A lone arginine gives this site its character: it stands near the end of a helix whose exposed face is otherwise lined with glutamates, a valine and an alanine. Beside the helix lay loops and strands that offered aspartates, a methionine and exposed backbone. The target was a CBS domain-containing protein from Candidatus Aenigmatarchaeota archaeon, and the sequence shown may be only one of its domains.

Target sequence: MQVKDVMVPEVKTIAPAATIRQAAQVMKQFHIGSLIVVDKAKLAGIVTDRDILEKVVAPGSVAAKVKVADIMTKKVVMIAPDADVEEAAEVMVARKIKKLPVVEDNSLVGIVTATDICASEPRLMEQISELFQVGKKKVMAG

The binder was a nanobody, numbered sequentially along the chain shown rather than by an antibody scheme.

Starting binder: DVQLQASGGGSVQAGGSLRLSCVASQNVLSDGVAGWYRQVPGSQRERVALIIDDKTFYAGSVEGRFTISRDNAKNSIYLQMNNLKPEDSAVYYCRAYEGSNYWGQGTQVTVSS

Structures and outcomes alike were computed, not measured: each effect came from comparing how a structure prediction model scored the interfaces.

In the starting model, the binder's CDR2 lay along the target helix. Leu50 touched target Glu87, Ile52 met Glu90, Val91 and Ala94, and Phe57 covered Glu90 and Ala94. Asp53 formed a salt bridge with the target's Arg95, while framework Arg47 paired with Asp84 and Glu90. In CDR3, Arg95 of the binder paired with target Glu87, Tyr97 reached Met78, Ile79 and Ala80, and Gly99 made backbone-to-backbone hydrogen bonds with Asp105 and Asn106. This design served as the first template.

Step 1 joined p.Gly32Ala in CDR1 to p.Phe57Ile in CDR2. In this double variant, the bond with the target was predicted to be weaker than in the template, which was kept. Ala32 grazed target Arg95 much as Gly32 had. Ile57 still touched Glu90 but lost Ala94, perhaps because it is smaller than phenylalanine. Arg47 also lost its salt bridge with Glu90, although Lys55 gained one there.

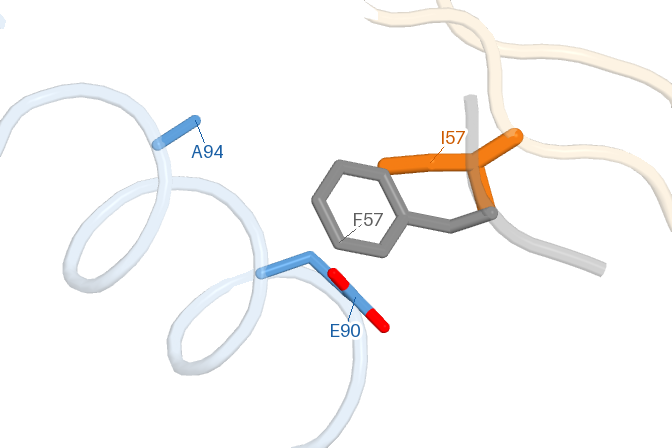
Close-up of p.Phe57Ile near target Glu90 and Ala94, with the old side chain in gray, the new one in orange and the target's residues in blue. Dashes in these pictures mark polar contacts in a single prediction; some don't hold up in repeat predictions, and the text doesn't count them.

Step 2 evaluated p.Leu50Phe in CDR2 together with p.Ser100Thr in CDR3, and the result was predicted to be about as tight a binder as the template, which stayed in place. Phe50 kept the contact with target Glu87, and Thr100 gained a hydrogen bond to Asn106, where Ser100 had made only slight contact. Phe57, however, lost Ala94. These changes may have offset one another.

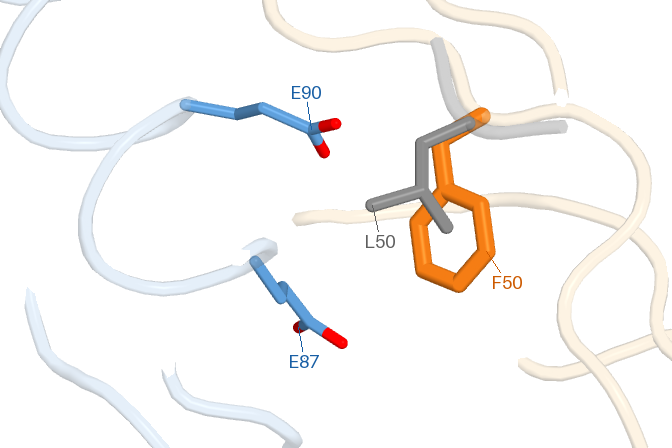
Close-up of p.Leu50Phe near target Glu87 and Glu90.

Step 3 changed p.Phe57Leu in CDR2 and p.Gly99Leu in CDR3. Predicted affinity for this variant went down sharply, and the template was retained. The model gave no placement reliable enough to show new contacts. At stake were Phe57's cover over target Glu90 and Ala94 and Gly99's backbone bonds to Asp105 and Asn106. A bulky side chain at 99 may have crowded that close approach, but the pair cannot be separated.

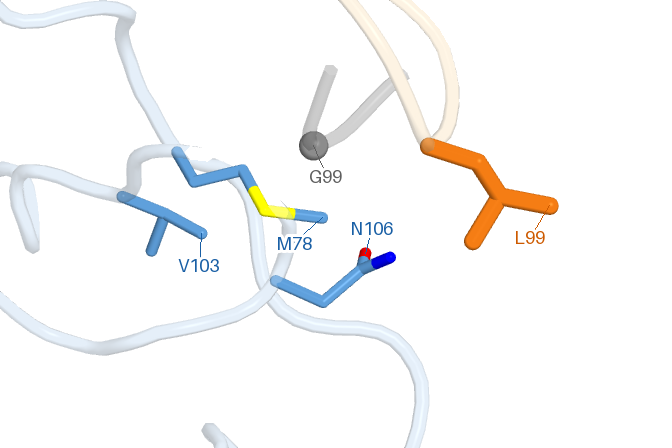
Close-up of p.Gly99Leu, laid onto the earlier design's pose, near target Met78, Val103 and Asn106.

Step 4 paired p.Ile52Arg in CDR2 with p.Glu98Ile in CDR3. Upon these mutations, the complex was predicted to form far less readily, so the template did not change. Ile52 had rested on target Glu90, Val91 and Ala94, whereas Glu98 had only skimmed Met78 and Asn106. No trustworthy pose showed where the new residues went. A plausible inference is that a long, charged arginine suited the Val91 and Ala94 surface poorly, with target Arg95 close by.

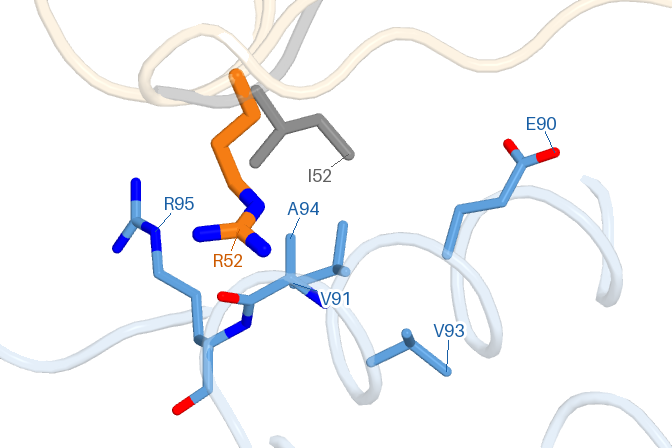
Close-up of p.Ile52Arg, laid onto the earlier design's pose, near target Glu90, Val91, Val93, Ala94 and Arg95.

Step 5 brought p.Leu50Ile in CDR2 and p.Ser100Thr in CDR3. With both, the overall complex seemed more tightly bound in the prediction, and both were carried into the new template. Ile50 touched target Glu90 where Leu50 had touched Glu87; Thr100, like Ser100, met Asp105 and Asn106 only lightly. Since step 2 had carried the same threonine, the comparison favored isoleucine over phenylalanine at 50, perhaps because it is less bulky. The threonine's own share stayed unknown.

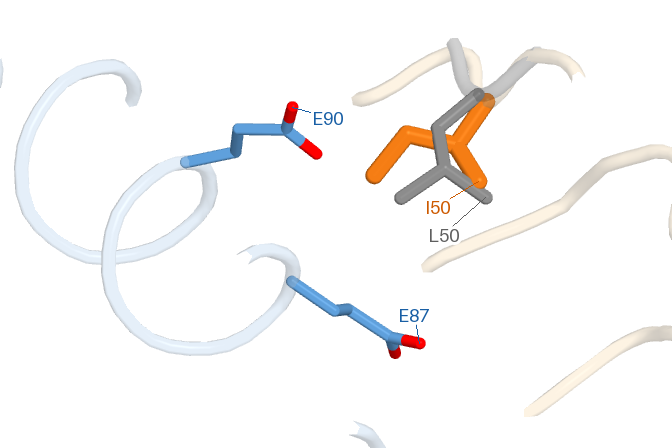
Close-up of p.Leu50Ile near target Glu87 and Glu90.

Step 6 made p.Glu98Tyr and p.Asn101Ser, both in CDR3. With these two in place, recognition of the target was predicted to improve, and both entered the template. Tyr98 hydrogen-bonded to the backbone of target Val76 and lay against Met78, where Glu98 had made little contact. Ser101 gave up Asn101's hydrogen bond to Asp82. Arg47 gained a salt bridge with Glu86, while binder Arg95 lost its bridge to Glu87. The aromatic, polar tyrosine probably helped, though the serine was never tested apart from it.

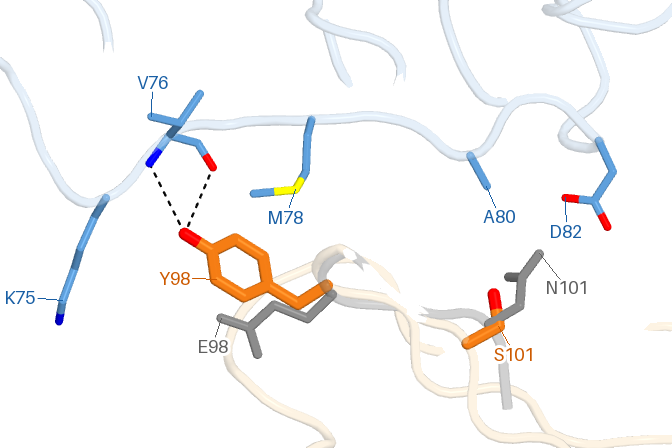
Close-up of p.Glu98Tyr and p.Asn101Ser near target Lys75, Val76, Met78, Ala80 and Asp82.

Step 7 combined p.Tyr98Gln and p.Gly99Lys in CDR3. In this variant, the bond with the target was predicted to be weaker than in the template, which was kept. Gln98 lost the hydrogen bond to Val76 and only brushed Met78. Lys99 kept the backbone bonds to Asp105 and Asn106 and added contact with Met78 and Asn106, yet Tyr97 lost its hydrogen bond to Ala80. Losing the aromatic ring at 98 may have outweighed what the lysine added.

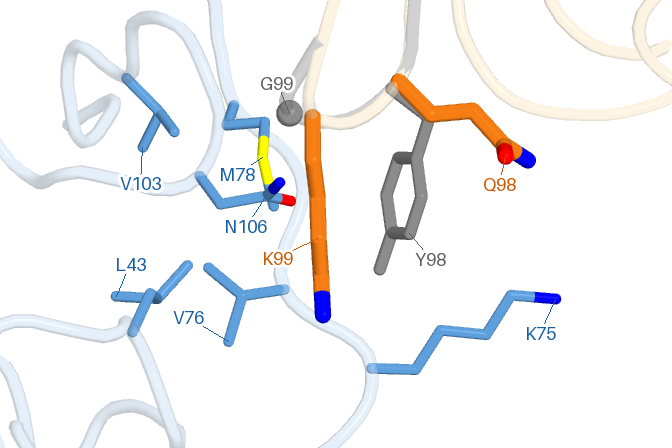
Close-up of p.Tyr98Gln and p.Gly99Lys near target Leu43, Lys75, Val76, Met78, Val103 and Asn106.

Step 8 evaluated p.Ile52Val with p.Asp53Gly, neighbors in CDR2, and the result was predicted to be a tighter binder than the template. Both mutations were carried forward. Val52 kept Ile52's contacts with target Val91, Ala94 and Arg95. Gly53 gave up the salt bridge between Asp53 and the target's Arg95, and Lys55 lost a hydrogen bond to the backbone of Ala94. The contacts therefore did not explain the gain, and neither mutation could be credited alone.

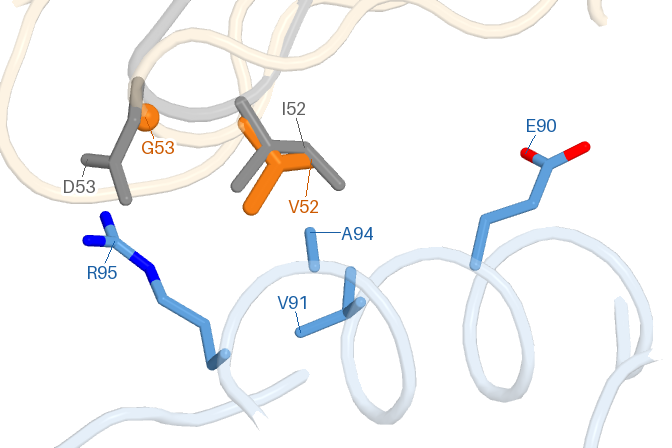
Close-up of p.Ile52Val and p.Asp53Gly near target Glu90, Val91, Ala94 and Arg95.

Step 9 introduced p.Ile50Leu and p.Lys55Ala in CDR2. Predicted affinity for the variant fell heavily, leaving the template as it was. Leu50 kept target Glu87 but lost Glu90, while Ala55 still touched Ala94. Thr100 exchanged its hydrogen bond to Asp105 for one to Asn106. Removing the lysine's positive charge beside an acidic helix may have contributed, but these modest contact changes did not fully account for so large a drop.

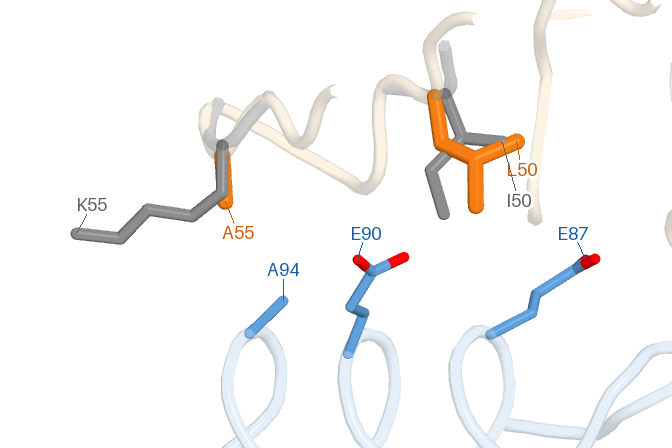
Close-up of p.Ile50Leu and p.Lys55Ala near target Glu87, Glu90 and Ala94.

Step 10 tried p.Val33Gly in CDR1 and p.Val52Trp in CDR2. Upon these mutations, the complex was predicted to form far less readily, and the template stood. Val33 had only grazed target Glu87 and Val91, but Val52 had sat against Val91, Ala94 and Arg95. The new arrangement could not be modelled dependably. Tryptophan was probably too large for the space that valine had filled.

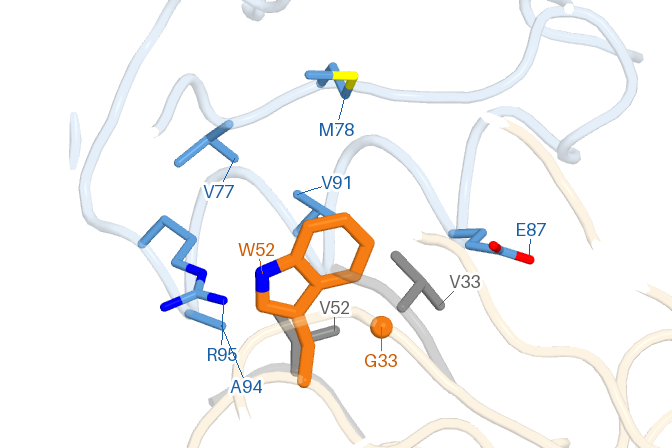
Close-up of p.Val33Gly and p.Val52Trp, laid onto the earlier design's pose, near target Val77, Met78, Glu87, Val91, Ala94 and Arg95.

Step 11 set p.Phe57Ser in CDR2 beside p.Tyr97Asp in CDR3. With both, the overall complex seemed much more loosely bound in the prediction, and the template was unchanged. Phe57 had covered target Glu90 and Ala94; Tyr97 had touched Met78, Ile79 and Ala80 and hydrogen-bonded to the backbone of Ile79, Ala80 and Val103. No dependable new contacts could be read. The loss of two aromatic side chains offered a likely reason, without showing which mattered more.

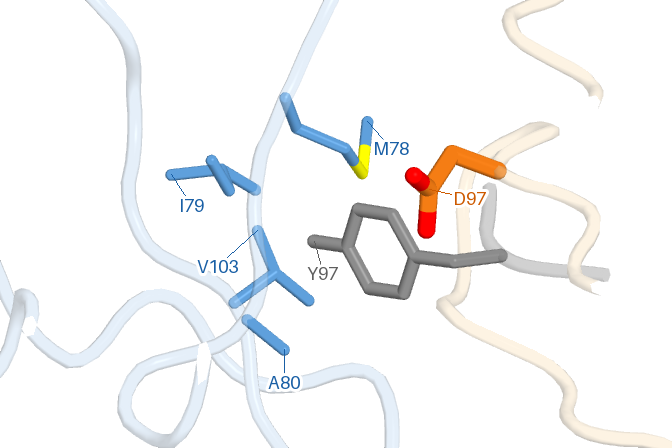
Close-up of p.Tyr97Asp near target Met78, Ile79, Ala80 and Val103.

Step 12 coupled p.Phe57Ile in CDR2 with p.Arg95Ser in CDR3. With this pair, recognition of the target was predicted to deteriorate badly, and the template was retained. Ile57 again kept Glu90 and lost Ala94. Ser95 had no steady contact, whereas the binder's Arg95 had formed a salt bridge with target Asp82. Loss of that positive charge probably added to the harm.

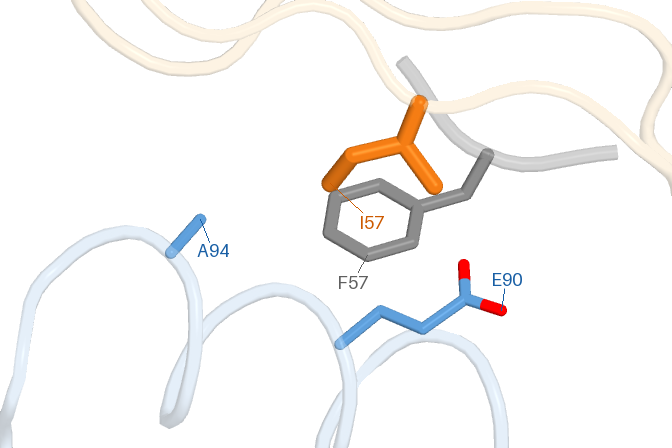
Close-up of p.Phe57Ile near target Glu90 and Ala94.

Step 13 placed p.Arg95Tyr and p.Tyr98Met in CDR3. In this variant, the bond with the target was predicted to be far weaker than in the template, which remained. Tyr95 hydrogen-bonded to Glu87 but could not replace the salt bridge with Asp82. Met98 lost the hydrogen bond to Val76 and only skimmed Met78 and Asn106. Salt bridges from Asp31 to Lys75 and from Arg47 to Asp84 also vanished. The lost charge pairing was a likely contributor.

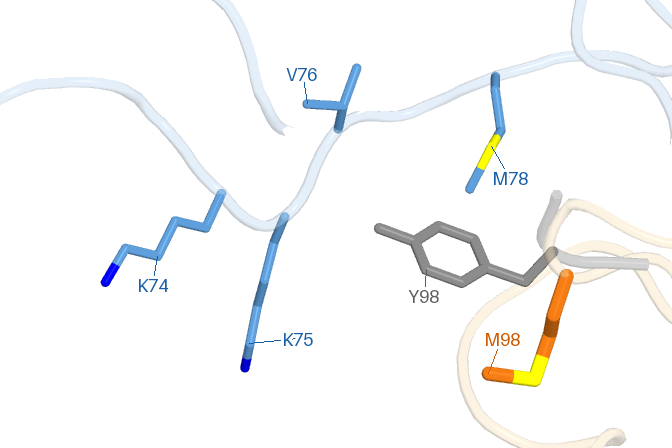
Close-up of p.Tyr98Met near target Lys74, Lys75, Val76 and Met78.

Step 14 evaluated p.Tyr58Glu in CDR2 with p.Tyr98Ile in CDR3, and the result was predicted to be about as tight a binder as the template, which was kept. Tyr58 had made only slight contact with target Glu90, and Glu58 made none that lasted. Ile98 lost Tyr98's hydrogen bond to Val76 and its close contact there, and Tyr97 lost its bond to Ala80. The contacts alone did not explain why so little changed.

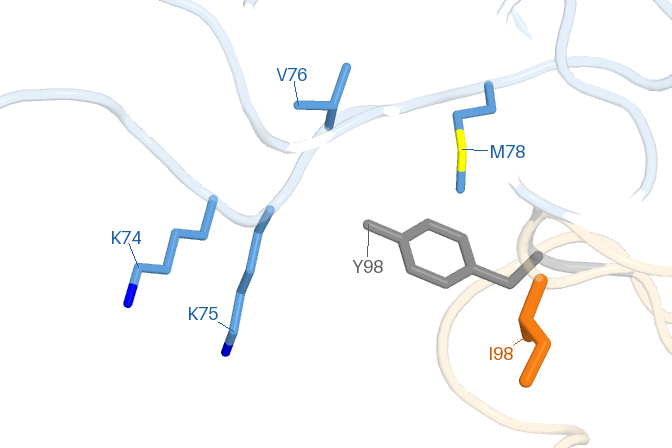
Close-up of p.Tyr98Ile near target Lys74, Lys75, Val76 and Met78.

Step 15 matched p.Ser30Glu in CDR1 with p.Gly99Asn in CDR3. Predicted affinity for the variant went down, and the template held. Glu30 touched target Arg95 as lightly as Ser30 had. Asn99 hydrogen-bonded to the backbone of Val76 but lost Gly99's backbone bonds to Asp105 and Asn106. Its added side chain may have disturbed that close approach.

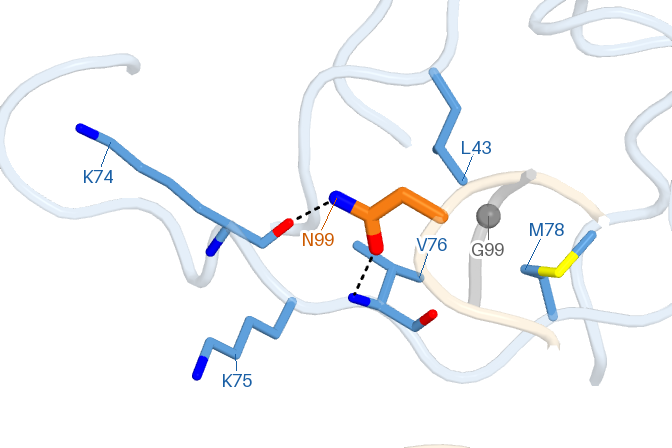
Close-up of p.Gly99Asn, with the old binder laid onto the new pose, near target Leu43, Lys74, Lys75, Val76 and Met78.

Step 16 united p.Ile50Leu in CDR2 and p.Tyr98Asn in CDR3. Upon these mutations, the complex was predicted to form less readily, and the template was kept. Leu50 again lost Glu90 while holding Glu87. Asn98 lost the hydrogen bond to Val76 and made only faint contact with Met78 and Asn106. Asparagine's smaller, non-aromatic side chain probably covered this patch less well.

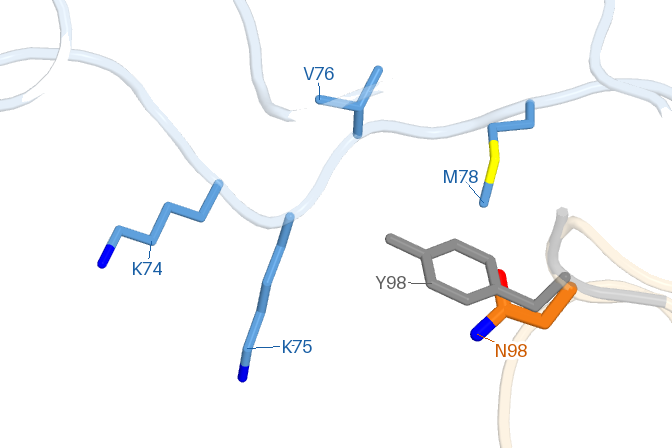
Close-up of p.Tyr98Asn near target Lys74, Lys75, Val76 and Met78.

Step 17 tested p.Lys55Met in CDR2 and p.Arg95Lys in CDR3. With both, the overall complex seemed more loosely bound in the prediction, so the template stayed. Met55 still touched target Ala94. Lys95 kept the positive charge but made only light contact with Ala80 and Asp82, without the salt bridge. Charge alone was apparently not enough at 95, although the loss of charge at 55 may also have counted.

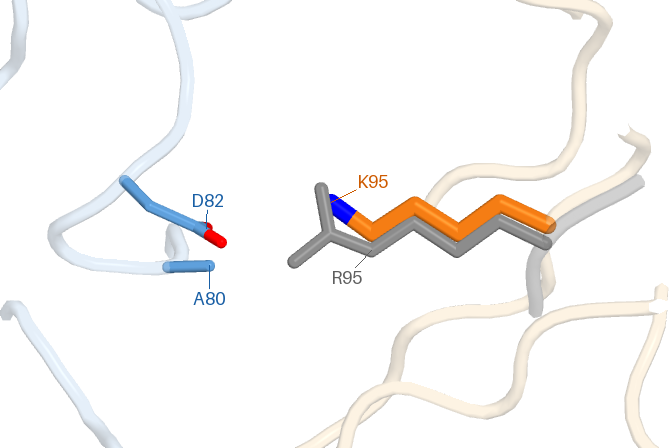
Close-up of p.Arg95Lys near target Ala80 and Asp82.

Step 18 made p.Phe57Asp in CDR2 and p.Tyr98Glu in CDR3. With this pair, recognition of the target was predicted to deteriorate severely, and the template was not replaced. Asp57 brought a negative charge close to target Glu90, a probable source of repulsion. Glu98 lost the hydrogen bond to Val76, and Arg47 lost its salt bridges with Glu86 and Glu90.

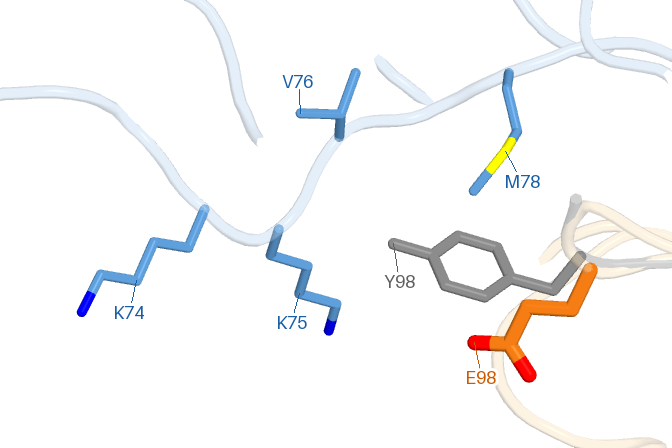
Close-up of p.Tyr98Glu near target Lys74, Lys75, Val76 and Met78.

The best design overall was thus the template formed at step 8, carrying p.Leu50Ile, p.Ile52Val, p.Asp53Gly, p.Glu98Tyr, p.Ser100Thr and p.Asn101Ser. It was predicted to bind far better than the starting design.

Final binder: DVQLQASGGGSVQAGGSLRLSCVASQNVLSDGVAGWYRQVPGSQRERVAIIVGDKTFYAGSVEGRFTISRDNAKNSIYLQMNNLKPEDSAVYYCRAYYGTSYWGQGTQVTVSS

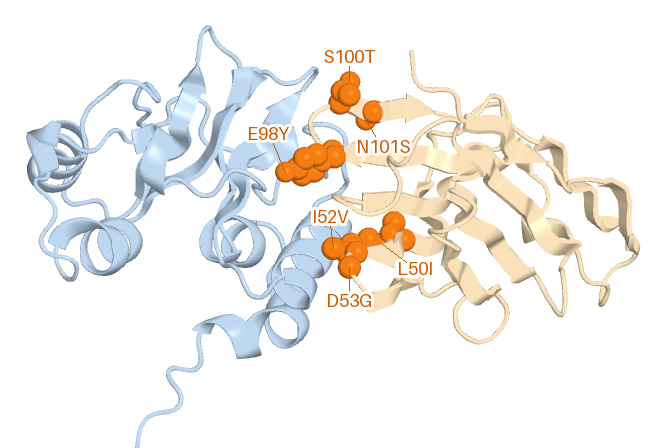
The whole final complex, with the target in pale blue, the binder in pale orange and the side chains that differ from the start shown as orange spheres.

Taken together, the predictions favored a binder that laid compact, nonpolar CDR2 residues along the target helix. At 50, isoleucine was preferred to phenylalanine, and both returns to leucine accompanied losses. At 52, valine was kept, while arginine and tryptophan appeared in failed pairs. Phenylalanine at 57 was worth keeping over Glu90 and Ala94: every replacement coincided with a loss, though never alone, and an acidic residue there looked especially unwise.

Positive charge suited the acidic surroundings. Arg47 faced Asp84, Glu86 and Glu90, and the predictions favored arginine at 95 to pair with Asp82. Lysine at 55 also seemed worth keeping, with less certainty. In CDR3, Tyr97 deserved protection, and Gly99 was best left small so that its backbone could meet Asp105 and Asn106. Tyrosine at 98 served well against Val76 and Met78, but isoleucine's near-neutral result at step 14 showed that it was not strictly required. The parts played by Gly53, Thr100 and Ser101 remained unresolved, because each arrived with a partner.